Scientist: How does a binder hold a site where greasy side chains lie among charged residues and exposed backbone? Here the target is a non-canonical purine NTP pyrophosphatase of the RdgB/HAM1 family, from Candidatus Nomurabacteria.

Target: MKPKLFIVTGADFKFKDLSYKLSEFFNCERKNWDEPEIQGSPEEIIKHKLKSAYDKFKYPVLVDDVSVSFEALNGFPGPYMKDFFNVMTPYEMGNKFAGSRISATCRLGLCHGEGDITLAEGTYYGNIFAPKDNKHKGRWFELFVELDGTNKPMLELSDEERNKFSHRGKAIRNLLEILKKESK

Starting 68-residue minibinder: MEITDAQLEELEEILEYYEELAENDEFSFDEDAQEYAIALREYHKENPDNERLKKIVDRYQDLVALML

The predicted pose of the binder on its target:
Amino acid sequence: MKPKLFIVTGADFKFKDLSYKLSEFFNCERKNWDEPEIQGSPEEIIKHKLKSAYDKFKYPVLVDDVSVSFEALNGFPGPYMKDFFNVMTPYEMGNKFAGSRISATCRLGLCHGEGDITLAEGTYYGNIFAPKDNKHKGRWFELFVELDGTNKPMLELSDEERNKFSHRGKAIRNLLEILKKESK
Amino acid sequence: MEITDAQLEELEEILEYYEELAENDEFSFDEDAQEYAIALREYHKENPDNERLKKIVDRYQDLVALML
Repeated sequence: MKPKLFIVTGADFKFKDLSYKLSEFFNCERKNWDEPEIQGSPEEIIKHKLKSAYDKFKYPVLVDDVSVSFEALNGFPGPYMKDFFNVMTPYEMGNKFAGSRISATCRLGLCHGEGDITLAEGTYYGNIFAPKDNKHKGRWFELFVELDGTNKPMLELSDEERNKFSHRGKAIRNLLEILKKESK
Repeated sequence: MEITDAQLEELEEILEYYEELAENDEFSFDEDAQEYAIALREYHKENPDNERLKKIVDRYQDLVALML
């Protein structure tokens, strides 16, 4: 019988994606729990979030955190993208920074027990473009990012292409590789 | 301009609708969501000490951050 893992996220789509891909190793259960983030490097932040989640549930947990780097802002907002939403909408971001580079890193933290952690990450790089018009719908970066390696806007990618080229898809594959090595 | 209780109620109702959409994986950032975000930002600028509005802004931040 596969061990249970608590995936700590408020986003059901993240839970479904993570649990599906981790199903080889775990029976996953979503925990909708949150805590204010600390200031720090992205690595410090994911480690703190992971420790807080493990301390809360006293059971194996998985957490995630995303950092976003705009070239035009010299790497800002980094791990502070949540606060950046108060400043600009996705439409405004695409128009303001069109022609410059962007990257996003998804970090995953897995804690098996006290002091027993695994970290994994995945990064995409892309070009910012001005959104074509205001009738398009999408999740944030889909509205203004053309992903490296695809030669097309994120909005035009299939689900399979998104899984291959997205920051979360890359992070999950990295984690799975680590887990497979540990199981051997 | 000082935000009214009626305006705060409207902002909360729209936010609750968006939170429900997000729970069902149906929220996307479209023209209406952009207008809401802009309106919320403008009200916050003009009413920085309104506690009810601060809570709406915080909940909106949480909502859109789920999509990262």

Colleague: It has to cover nonpolar surface while finding partners for the polar groups it buries. The structures here are computed, so every binding effect is a prediction rather than a measurement. Each candidate makes replacements in the reference, the best binder so far, and is compared with it.

Scientist: Is binding gained or reduced with D62I, in helix 3?

Colleague: Reduced, by prediction. Isoleucine removes a negative charge close to target D34 but gives up the salt bridge to target K82. That bridge probably outweighs the repulsion.

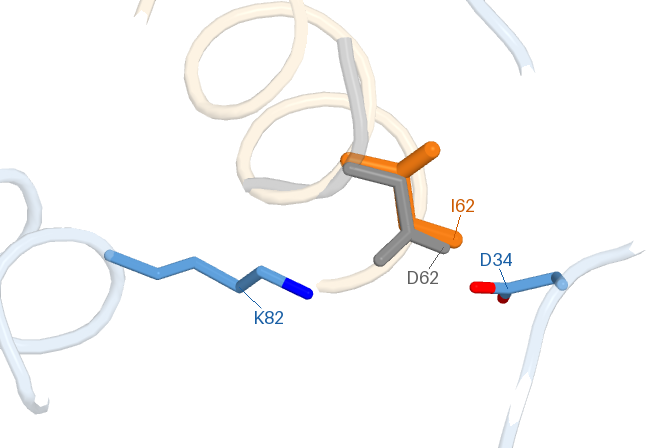
D62I beside target D34 and K82, with the old side chain gray, the new one orange and target residues blue. Throughout, dashed lines are the polar contacts of just the one model drawn; only those that persist from model to model count as bonds in the text.

Scientist: True or false: L68A, at the C-terminus, makes a weaker binder.

Colleague: True, it is predicted to weaken. Leucine nestles against target V66, M81, F85 and F141, while its backbone hydrogen-bonds to target H167 and R168. Alanine keeps only F85, likely leaving a hydrophobic pocket underfilled.

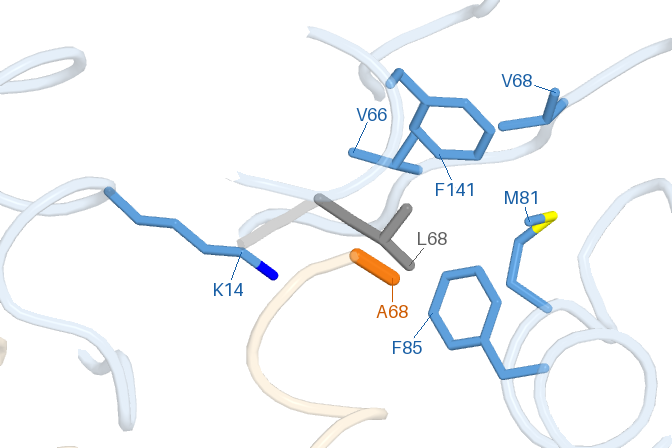
L68A with target V66, M81, F85 and F141.

Scientist: What is the predicted binding consequence of F29Y, in the loop before helix 2?

Colleague: None. Tyrosine trades target T89 for Y91, keeping contact with target P90 and L143 and the backbone hydrogen bond to G138. Either aromatic ring seems to fit, and phenylalanine stays.

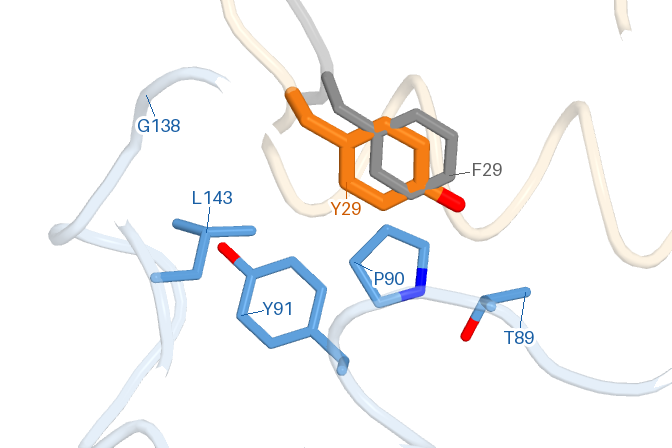
F29Y with target T89, P90, Y91, G138 and L143.

Scientist: Does D30I+Q61M, in that loop and helix 3, disrupt association?

Colleague: Yes, severely, in the prediction. Binder D30 originally rests against target K137, while binder Q61 touches target K82 and hydrogen-bonds to N86. The candidate cannot be placed reliably on the target, so contacts offer no explanation and neither replacement takes sole blame.

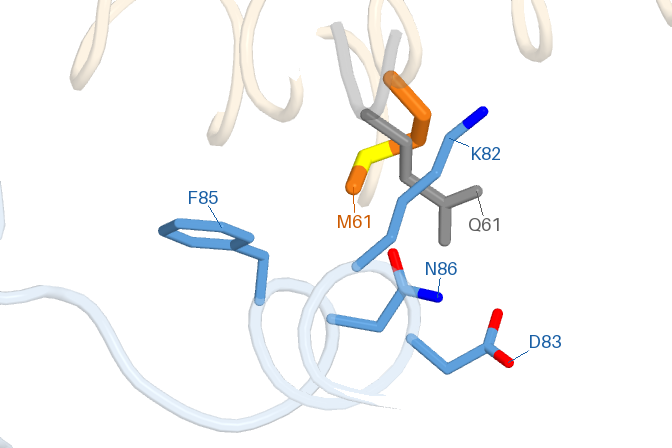
Q61M with target K82, D83, F85 and N86.

Scientist: Does R41W+L66A, in helices 2 and 3, reduce binding?

Colleague: Yes, predicted binding falls sharply. Binder R41 forms a salt bridge with target E92 and a hydrogen bond to the V87 backbone, and binder L66 covers target G10 and A11. Tryptophan lacks the charge and alanine the reach, so either might matter, but the new arrangement is uncertain.

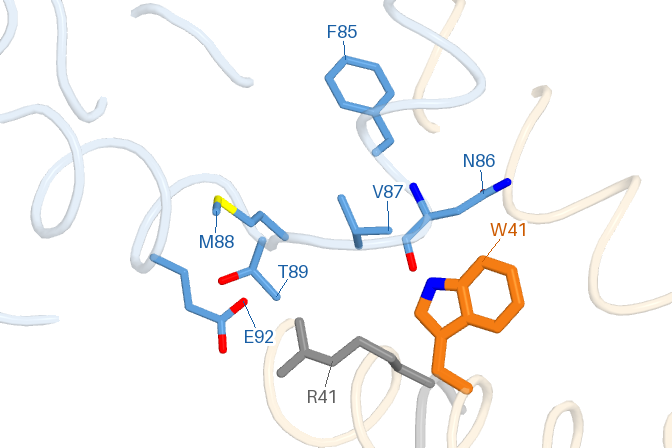
R41W with target V87, T89 and E92.

Scientist: Is binding gained or reduced with R41P+L66F?

Colleague: Greatly reduced in the model, again without a dependable placement. Proline cannot make arginine's bonds and may distort helix 2, while phenylalanine may crowd leucine's spot. Their effects cannot be separated.

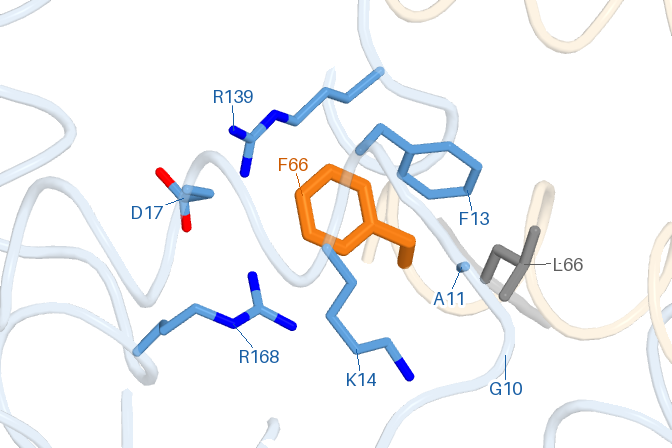
L66F with target G10, A11, F13 and K14.

Scientist: True or false: Q61V, in helix 3, weakens binding.

Colleague: False, predicted binding strengthens. Valine loses the hydrogen bond to target N86 but still touches it and K82, and binder A65 gains contact with target F85. A compact nonpolar side chain may let the helix settle better. This candidate becomes the reference.

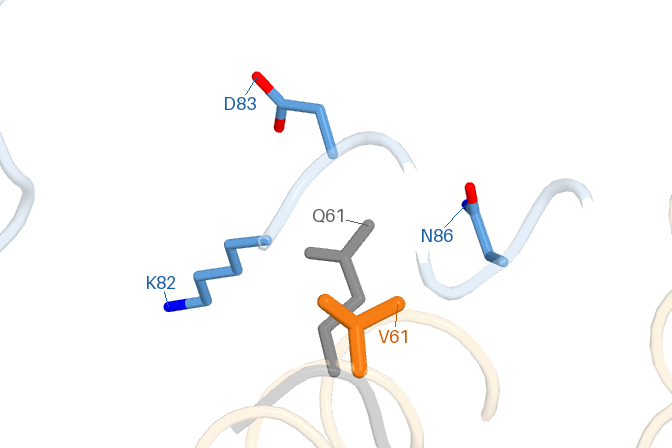
Q61V with target K82, D83 and N86.

Scientist: What is the binding consequence of I38D+V57Y, in helices 2 and 3?

Colleague: A steep predicted decline. Binder I38 only grazes target T89 and E92, and aspartate makes no lasting contact. Tyrosine turns a glancing touch on target N86 into a hydrogen bond to its backbone, but binder F29 loses target T89 and binder V61 loses N86. Placing an acid near target E92 may contribute, though neither replacement appears alone.

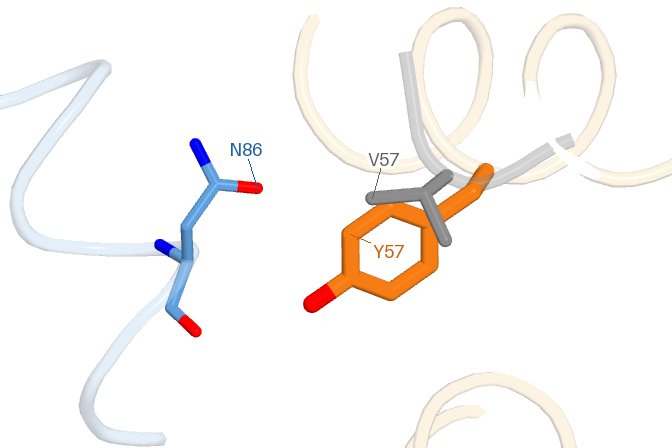
V57Y with target N86.

Scientist: Does D58K, in helix 3, disrupt association?

Colleague: Yes, modelled association suffers. Neither side chain holds a consistent target contact, so direct contacts don't explain it. Elsewhere, binder M67 gains target F13, while binder S28, F29 and V61 lose target K137, W140 and N86, respectively.

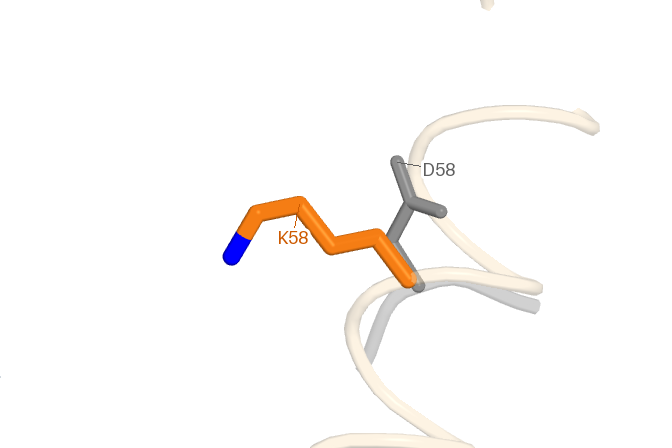
D58K, with no target residue near enough to draw.

Scientist: Does D25S+I38V, in the loop and helix 2, reduce binding?

Colleague: Yes, a large drop is predicted. Binder D25 lies against target F13 and pairs with K16, despite the like charge of target D12 nearby. Serine touches only D12. Valine skims the same residues as isoleucine, so the lost salt bridge is a plausible cause, though not an isolated one.

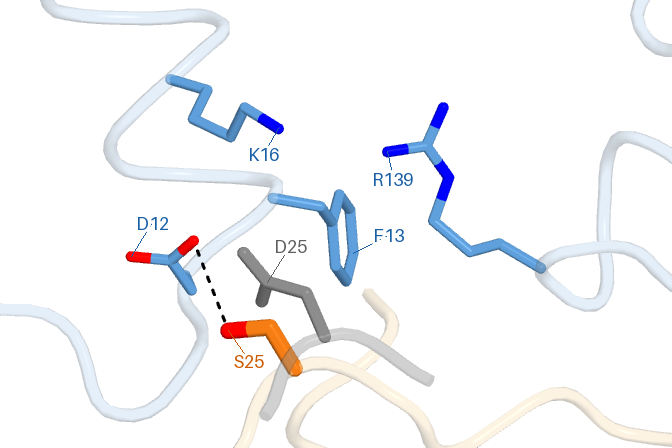
D25S with target D12, F13, K16 and R139.

Scientist: Is binding gained or reduced with L66K, in helix 3?

Colleague: Much reduced, by prediction. Lysine keeps target G10 but loses A11, and binder S28 and F29 lose target G138 and W140. Glycine and alanine offer no countercharge, so stripping water from lysine here is probably costly.

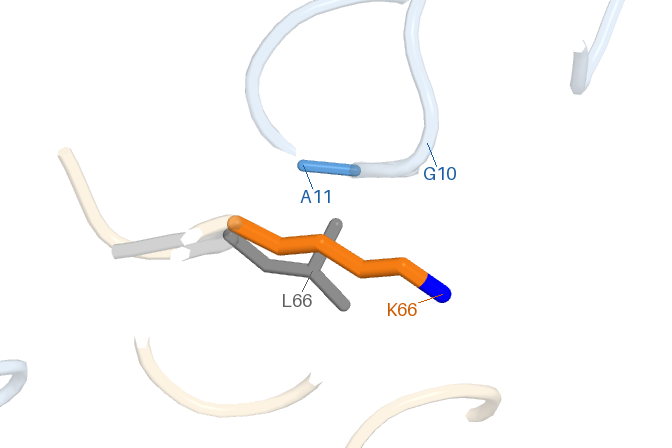
L66K with target G10 and A11.

Scientist: True or false: D30Q+E31S, where the loop enters helix 2, weakens binding.

Colleague: True, it is expected to become far weaker. Glutamine still meets target K137, and serine keeps the backbone hydrogen bond to target N134 but loses glutamate's packing there. Removing two acids beside a lysine-bearing target loop may weaken attraction, though each one's share is unknown.

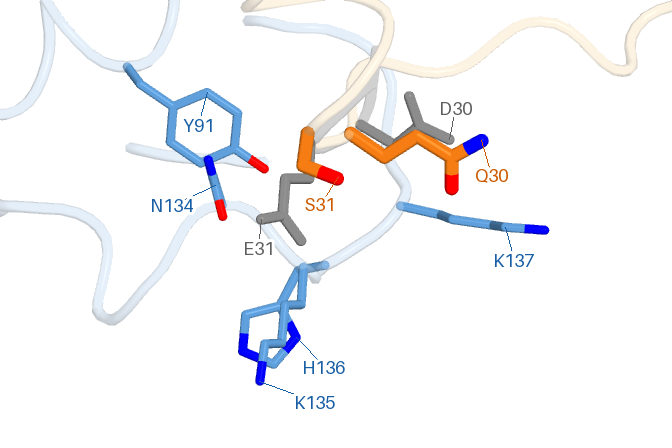
D30Q+E31S with target N134, K135 and K137.

Scientist: What does Q34I, in helix 2, do to predicted binding?

Colleague: Nothing, essentially. Glutamine hydrogen-bonds to target T89 and lies against it and Y91, whereas isoleucine touches T89 and P90 without that bond. Nonpolar contact may offset the loss. The reference keeps glutamine.

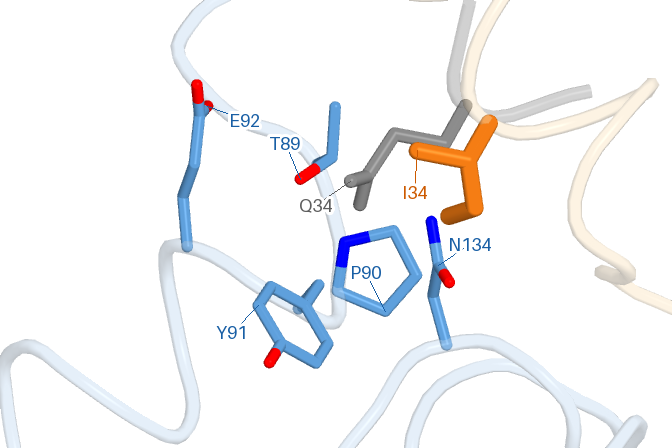
Q34I with target T89, P90 and Y91.

Scientist: Does S28E+Q34D, in the loop and helix 2, disrupt association?

Colleague: No, predicted association is strongly promoted. Glutamate keeps serine's contacts with target K137 and G138 and adds a salt bridge to K137. Aspartate preserves glutamine's contacts and adds a hydrogen bond to the backbone of target Y91. Binder F29 also shifts from target T89 and Y91 to R139 and F141. Both new bonds plausibly help, but the credit belongs to the pair, which joins the reference.

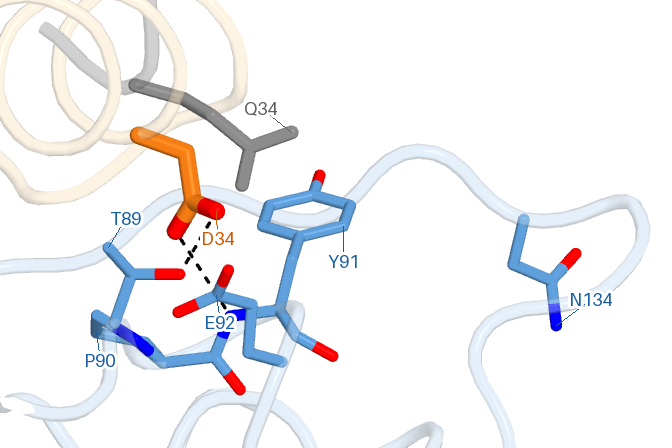
Q34D with target T89, P90 and Y91.

Scientist: Does D25Y, in the loop, reduce binding?

Colleague: Yes, computed binding drops greatly. Tyrosine touches only target D12, giving up the salt bridge to target K16 and the hydrogen bonds with F13 and R139. This lone replacement suggests that aspartate's charge and short reach suit the spot.

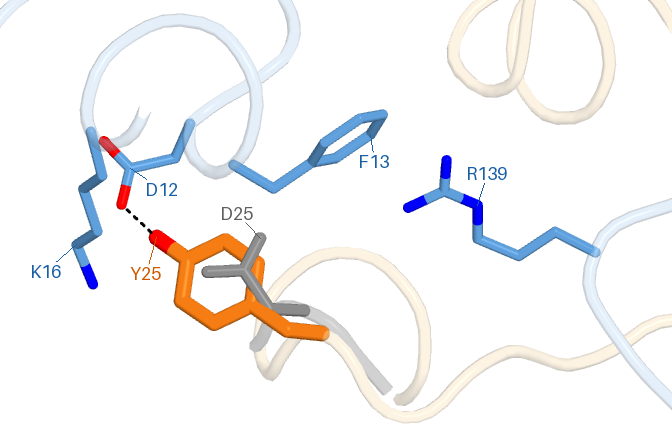
D25Y with target D12, F13, K16 and R139.

Scientist: Which design is best overall?

Colleague: The one carrying S28E+Q34D+Q61V, predicted to bind far better than the start, with a confidently modelled interface.

Final sequence: MEITDAQLEELEEILEYYEELAENDEFEFDEDADEYAIALREYHKENPDNERLKKIVDRYVDLVALML

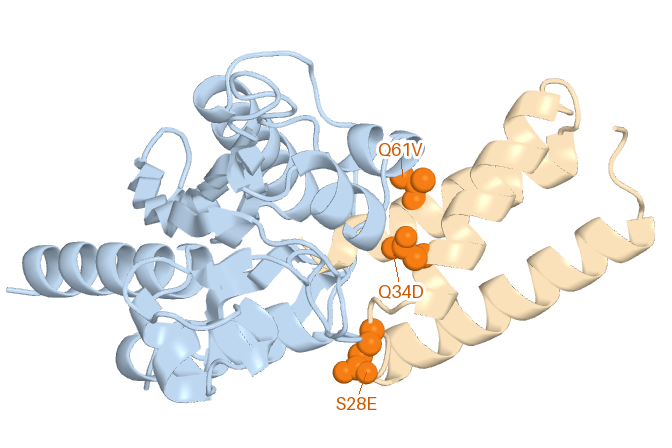
The final complex, target pale blue and binder pale orange, with side chains that differ from the start as orange spheres.

Scientist: What does this target want from a binder?

Colleague: The predictions favor nonpolar anchors surrounded by matched charges. On the binder, that means leucine at 68 for the hydrophobic pocket, leucine at 66 over target G10 and A11, an aromatic ring at 29 and compact valine at 61. They favor aspartates at 25 and 62, facing target K16 and K82, and binder E28 together with D34, reaching target K137 and the Y91 backbone.

Binder D30, E31, I38 and R41 seem worth keeping, though that evidence comes only from paired replacements. The predictions argue against shrinking binder residue 68, putting lysine at 66 or 58, or sacrificing a salt bridge just to remove a nearby like charge.